# Side-chain changes in a nanobody against a HicB-like antitoxin

The target is a bacterial protein, the HicB-like antitoxin of toxin-antitoxin system domain-containing protein.

Target sequence: MQVTAVLSPAPEGGYTAYNPETGTTSQGESIEDALANLREAVELFLEEFPMKLDGAPIVTSFNIAA

Starting nanobody (VHH) sequence, numbered sequentially: QLQLVESGGGLVQAGGSLRLSCTASGFALTLGWFRQGPGKEREFVASIQSGGGTTYYADSVKGRFTISRDNAKNTLYLQMNSLKSEDTAVYYCAASLTAGATRLSQFDYWGKGTRVTVSS

Structure prediction before any mutation:
């Protein structure tokens, strides 16, 4: 099953990853570590709290006044 | 709702060993230990992922402390060996909804702490 990861650099270094389908978060020193930790988080979450995933989220961007 | 209860603190001589326990009820992605020494800020000691069991340690405790978990008992352990006077602190069990958490800001649930005193 394919799910979404949104990666962000952390202010203290390394990366955080977020899965919008389950709301889970992970942290890692590298992108690869953050993704591996997110996979474990999503799998553990769905084992504890089974849910139907209602299709892939749409990810986009838009401009704001800065 | 997540509840954390520590036990096992006490007085121990330098070079000795002590094992802390924490019963954790509820869902968490990372469980860990922090400590706060006299006049110091709370600092990371160790954490373990709930799923895969990956562990993380502060440099100051590597090789001396071991974090572990008994999933059947919902219990987190910290085995502390080769204790030094610098290890004197209140030790807090903590839980995070962030997998791989190692930073104070990533832990949202806290026990009340158990005191460890290392005498020379």
């Amino acid at each position: 099953m394919q799910v979404t990861a949104v990666l962000s650099p952390a202010p203290e270094g390394g990366y955080t990853a977020y899965n919008p389908e389950t709301g889970t978060t992970s942290q890692g020193e590298s992108i690869e570590d953050a993704l591996a930790n997110l996979r474990e988080a999503v799998e553990l979450f769905l084992e504890e709290f089974p849910m139907k995933l209602d299709g892939a989220p749409i990810v986009t961007s838009f401009n704001i006044a800065a | 709702q997540l509840q954390l209860v520590e036990s096992g603190g006490g007085l121990v001589q330098a070079g000795g060993s002590l094992r802390l326990s924490c019963t954790a009820s509820g869902f968490a992605l990372t469980l860990g230990w922090f400590r706060q020494g006299p006049g110091k800020e709370r600092e990371f000691v160790a954490s373990i992922q709930s799923g895969g069991g990956t562990t993380y340690y502060a440099d100051s405790v590597k090789g001396r402390f071991t974090i572990s978990r008994d999933n059947a008992k919902n219990t987190l352990y910290l085995q502390m060996n080769s204790l030094k006077s610098e290890d004197t602190a209140v030790y807090y069990c903590a839980a995070s909804l962030t997998a791989g958490a190692t930073r104070l800001s990533q832990f949202d649930y806290w026990g009340k702490g158990t005191r460890v005193t290392v005498s020379s």

All structures and binding outcomes here are computational predictions, and none has been measured.

## Trial 1: F27N and A99H

Changing the binder by F27N and A99H is predicted to destabilize the complex strongly. In the starting design, F27 lies against target L44, F45, E48 and F49, while A99 forms backbone-to-backbone hydrogen bonds with target strand residues T25 and Q27. The variant has no reliable binding pose. Asparagine may cover the hydrophobic patch poorly, histidine may crowd the strand, or both. The start remains the parent sequence, the best design so far, on which each trial builds.

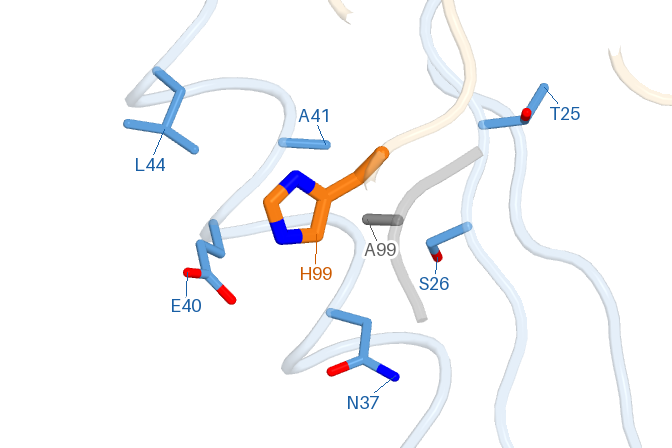
Binder change A99H, with the old side chain in gray, the new one in orange, and target T25, S26, N37, E40, A41 and L44 in blue. In every panel, a dashed line is a polar contact in that particular model; the text counts only contacts that most of the models share.

## Trial 2: Q49I and G52S

Together, Q49I and G52S are computed to be about neutral. Binder position 49 trades a hydrogen bond to target N37 for packing against E40 on the target helix. Serine at 52 keeps the backbone hydrogen bond to E40 and adds one from its side chain. The loss and gains may cancel, and neither change is kept.

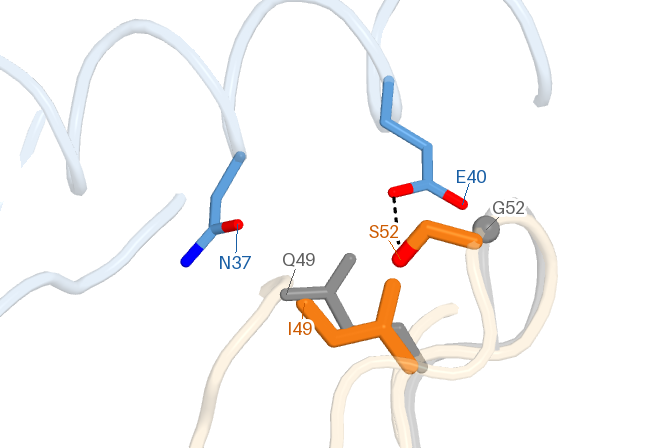
Q49I and G52S with target N37 and E40.

## Trial 3: L29K and G51K

The pair L29K and G51K is computed to be highly unfavorable. Binder L29 originally rests on target A41, and G51 just grazes target E40 and L44. With two lysines, the nanobody cannot be placed with confidence. Long, charged side chains probably fit poorly against the nonpolar part of this helix, despite the acidic E40 nearby.

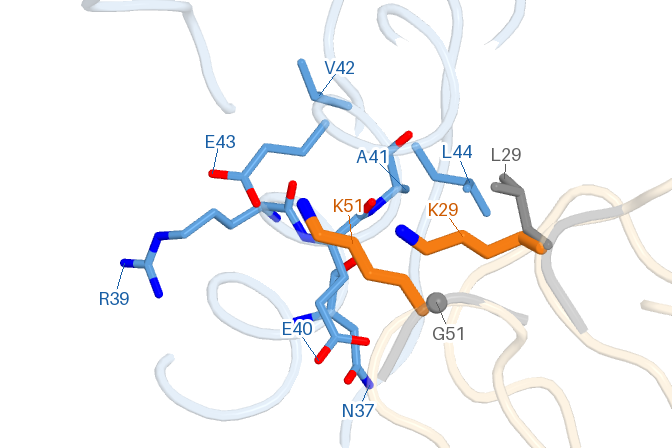
L29K and G51K laid onto the parent's pose, with target N37, R39, E40, A41, V42, E43 and L44.

## Trial 4: S50H and G100A

Combining S50H with G100A is predicted to destabilize the complex. Both binder residues make only marginal contact in the parent, S50 with target L44 and G100 with target Q27 and N37. Each change adds bulk, but the variant's pose is uncertain and the cost cannot be assigned to either.

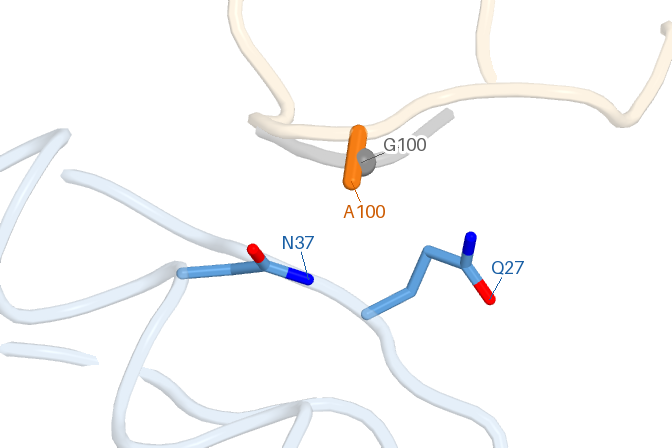
G100A beside target Q27 and N37.

## Trial 5: G100T

On its own, G100T is computed to be very unfavorable. This binder glycine follows the strand-pairing A99, and replacing it leaves no dependable pose. Its faint contacts explain little. Plausibly, the loop needs glycine's backbone freedom or lacks room for a branched side chain.

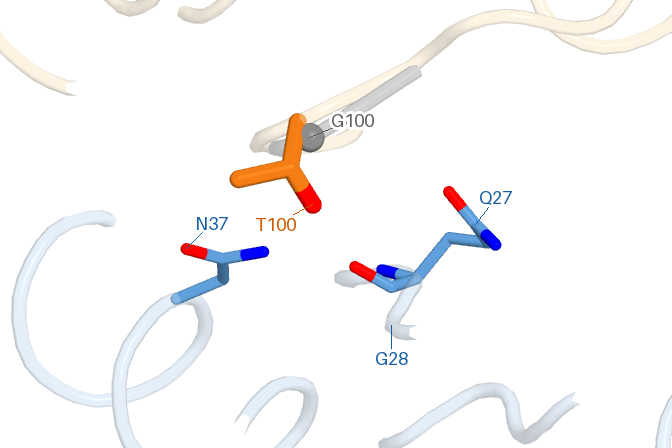
G100T superimposed on the parent's pose, with target Q27, G28 and N37.

## Trial 6: S50D

The single change S50D is computed to be unfavorable. Binder S50 only brushes target L44, and the aspartate variant has no well-defined pose. A likely cost is placing a charge, which prefers water, next to a leucine.

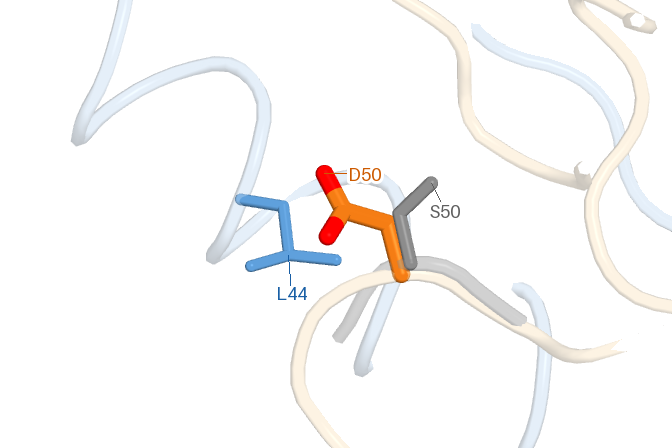
S50D near target L44.

## Trial 7: G51D

G51D is predicted to destabilize the complex severely. Binder G51 sits just off target E40 and L44, where aspartate could repel the first and crowd the second, although no trustworthy pose confirms this. Lysine here also belongs to a much poorer variant, so limited space may matter more than the sign of the charge.

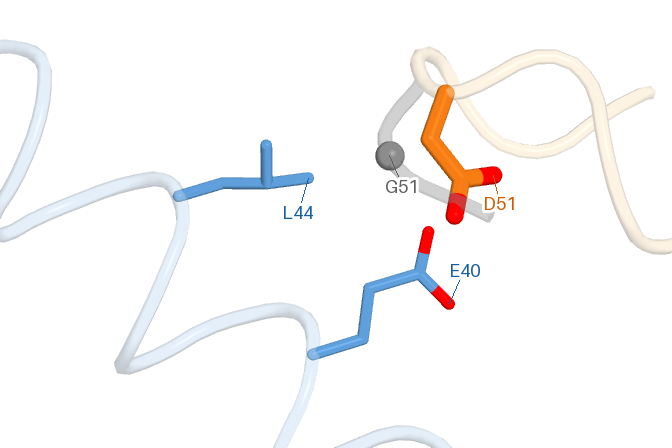
G51D with target E40 and L44.

## Trial 8: G52A and L97Y

Made together, G52A and L97Y are computed to be strongly unfavorable. In the parent, the binder's G52 backbone hydrogen-bonds to target E40, and binder L97 scarcely reaches target T25. The variant's placement is unresolved. Serine's tolerance at 52 in trial 2 casts some suspicion on the bulky tyrosine, but neither change is tested alone.

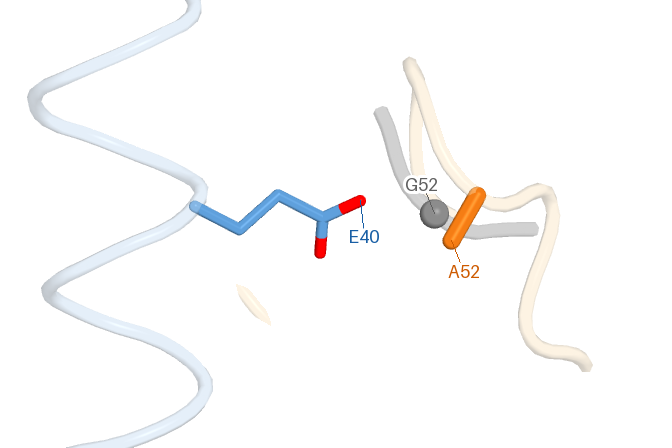
G52A next to target E40.

## Trial 9: G52F and Y56W

G52F with Y56W is predicted to destabilize the complex greatly. The parent has hydrogen bonds from binder G52 to target E40 and from binder Y56 to target N37, whereas the variant finds no convincing pose. Phenylalanine adds a ring and tryptophan enlarges one, so either might obstruct this polar stretch of helix.

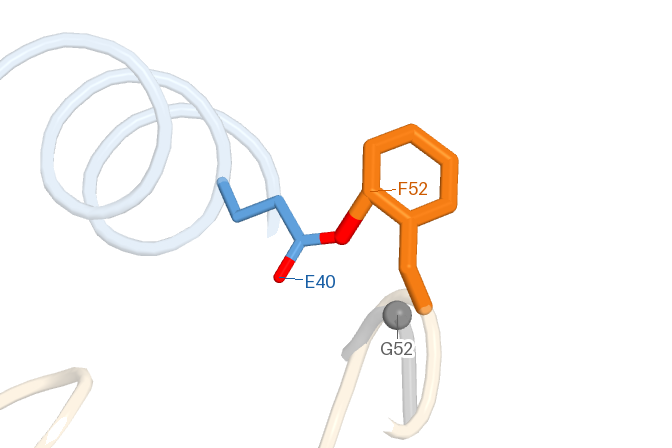
G52F next to target E40.

## Trial 10: A28M and Y56N

A28M and Y56N leave the predicted stability essentially unchanged. Binder position 28 loses its slight contact with target L44, and position 56 loses its hydrogen bond to target N37. Elsewhere, binder Q106 gains a hydrogen bond to target Q27. The Y56 bond therefore seems dispensable, or at least replaceable. The parent sequence is still the starting one.

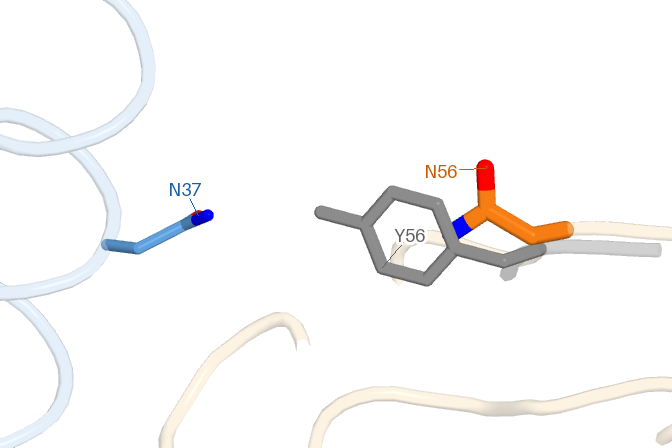
Y56N with target N37.

## Trial 11: T98I

T98I is predicted to stabilize the complex. Binder T98 packs against target T25 and S26, and isoleucine extends that contact to Q27. Both side chains are β-branched, which suits an extended backbone, but isoleucine replaces the hydroxyl with an ethyl group that probably covers the strand better. This variant becomes the parent sequence.

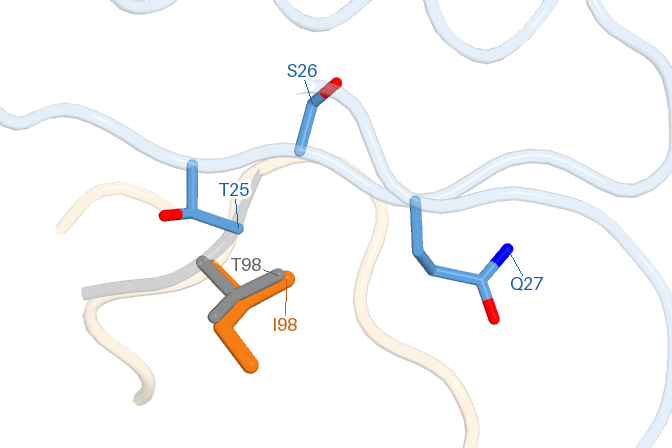
T98I with target T25, S26 and Q27.

## Trial 12: I98Q

At the same position, I98Q is computed to be highly unfavorable. Isoleucine's packing along target T25, S26 and Q27 gives way to an uncertain pose. Polarity alone is an unlikely cause, since threonine is accommodated. The site appears to prefer a compact, β-branched side chain to a long, flexible one, and the binder keeps I98.

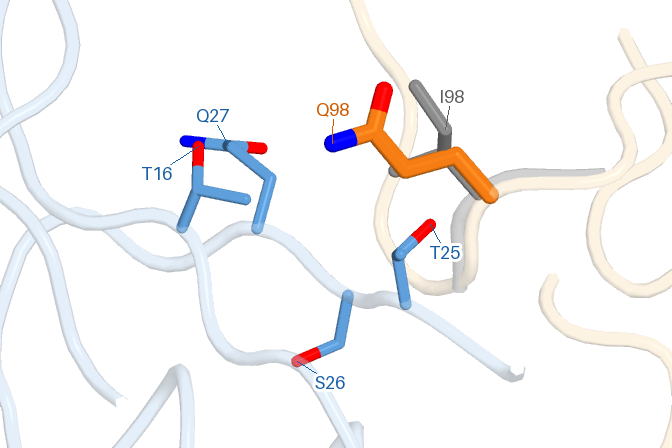
I98Q with target T16, T25, S26 and Q27.

## Trial 13: L29F and G52S

The combination of L29F and G52S is computed to be favorable. Binder L29 contacts target T24 and A41 in the current parent, and phenylalanine reaches L44 and F45 as well. Binder S52 adds a side-chain hydrogen bond to target E40 while retaining the backbone one. E40 also gains hydrogen bonds from binder Q49 and the G51 backbone.

The ring plausibly fills a hydrophobic space while the hydroxyl helps satisfy the carboxylate, though their contributions are not separated. Both changes join I98 in the parent sequence.

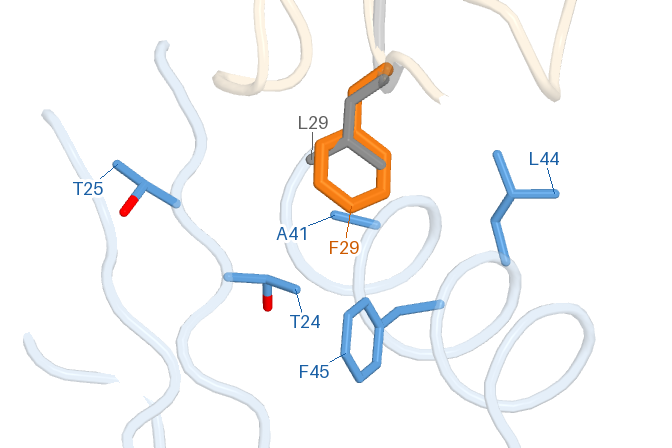
L29F among target T24, T25, A41, L44 and F45.

## Trial 14: Q49D and G51A

Q49D plus G51A is predicted to destabilize the complex by a large margin. Binder Q49 hydrogen-bonds to target N37 and E40, but aspartate makes no persistent contact. Binder A51 lies against target E40 and L44 without glycine's backbone bond to E40. The binder also loses the S52 side-chain bond to E40 and the packing of A99 against N37. Charge repulsion, the added methyl group, or both may displace the helix from these donors. Neither change is kept.

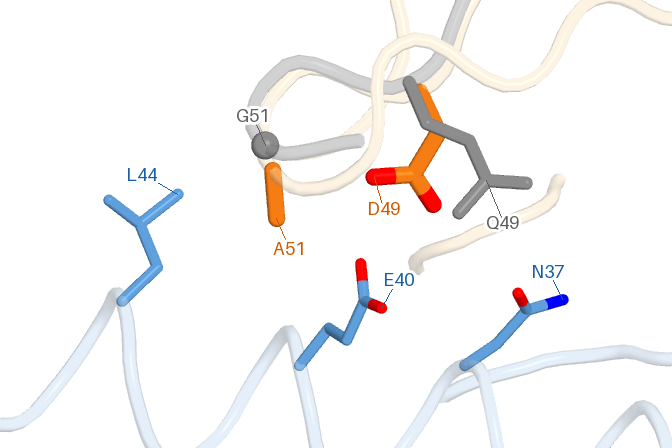
Q49D and G51A with target N37, E40 and L44.

## Trial 15: Q49N and S50V

Q49N together with S50V is predicted to stabilize the complex. Binder N49 keeps the hydrogen bond to target N37 and the packing against E40, but no longer hydrogen-bonds to E40. Binder V50 only skims E40, where serine also brushes target L44. Farther away, binder T102 gains a hydrogen bond to target Q27. The local contacts do not explain the improvement, which may reflect a subtle shift in how the loops sit. Both changes enter the parent sequence.

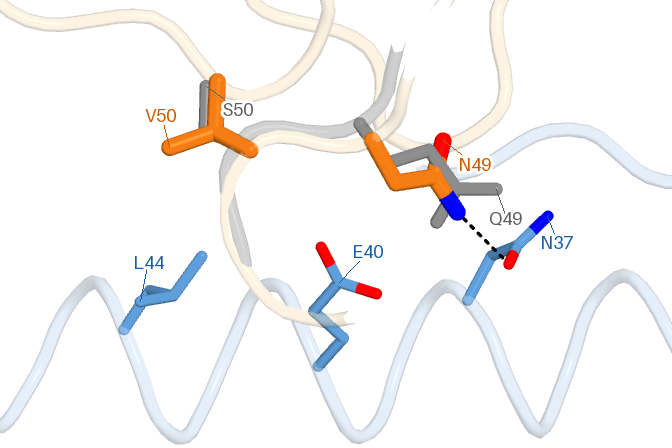
Q49N and S50V with target N37, E40 and L44.

## Trial 16: F29W

F29W is computed to be strongly unfavorable. The binder's tryptophan still meets target T24, A41 and F45, but loses phenylalanine's contact with L44. The larger indole probably cannot settle into the same space, so F29 stays.

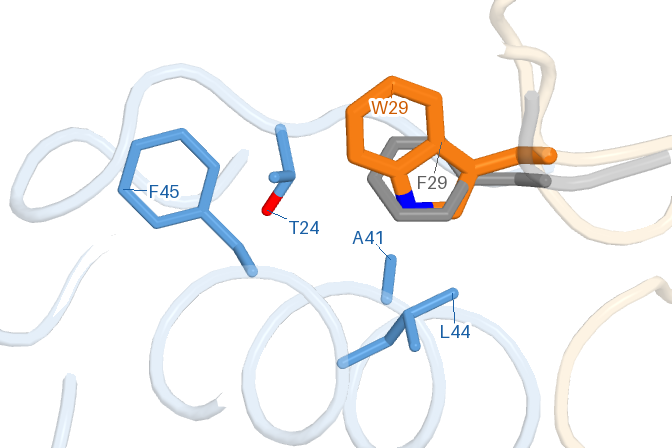
F29W among target T24, A41, L44 and F45.

## The resulting design

The best design overall comes from trial 15 and carries L29F, Q49N, S50V, G52S and T98I. It is computed to be far more favorable than the start, and its interface is predicted with confidence.

Final sequence: QLQLVESGGGLVQAGGSLRLSCTASGFAFTLGWFRQGPGKEREFVASINVGSGTTYYADSVKGRFTISRDNAKNTLYLQMNSLKSEDTAVYYCAASLIAGATRLSQFDYWGKGTRVTVSS

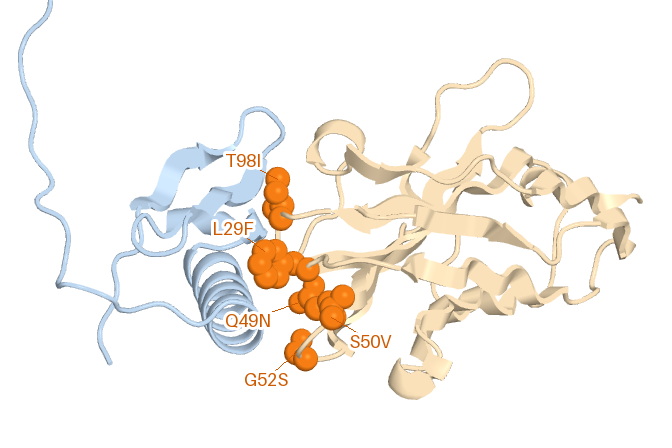
The whole final complex, with the target in pale blue, the binder in pale orange and the side chains that differ from the start as orange spheres.

## What this target wants from a binder

At the hydrophobic end of the target helix, the predictions favor well-fitted aromatic rings. Binder F29 covers target T24, A41, L44 and F45, while binder F27 lies against target E48 and F49. Tryptophan at 29 is disfavored, as are the paired changes that include K29 or N27.

Around target N37 and E40, they favor small, neutral hydrogen-bond donors. Binder N49 and Y56 bond to N37, although Y56 appears replaceable, and binder S52 and the G51 backbone bond to E40. Valine is accepted at 50. Every variant that replaces G51 or puts a charge at 49–51 fares worse.

Along target T25–Q27, they favor isoleucine at binder position 98, backbone pairing through A99 and glycine at 100, with glutamine at 98 and threonine at 100 to be avoided. Binder T102 and Q106 also contact target Q27. Binder R103 forms salt bridges with target loop residues E12 and E29 and a hydrogen bond to the target's G13 backbone, which suggests keeping a positive charge there, although no trial tests it.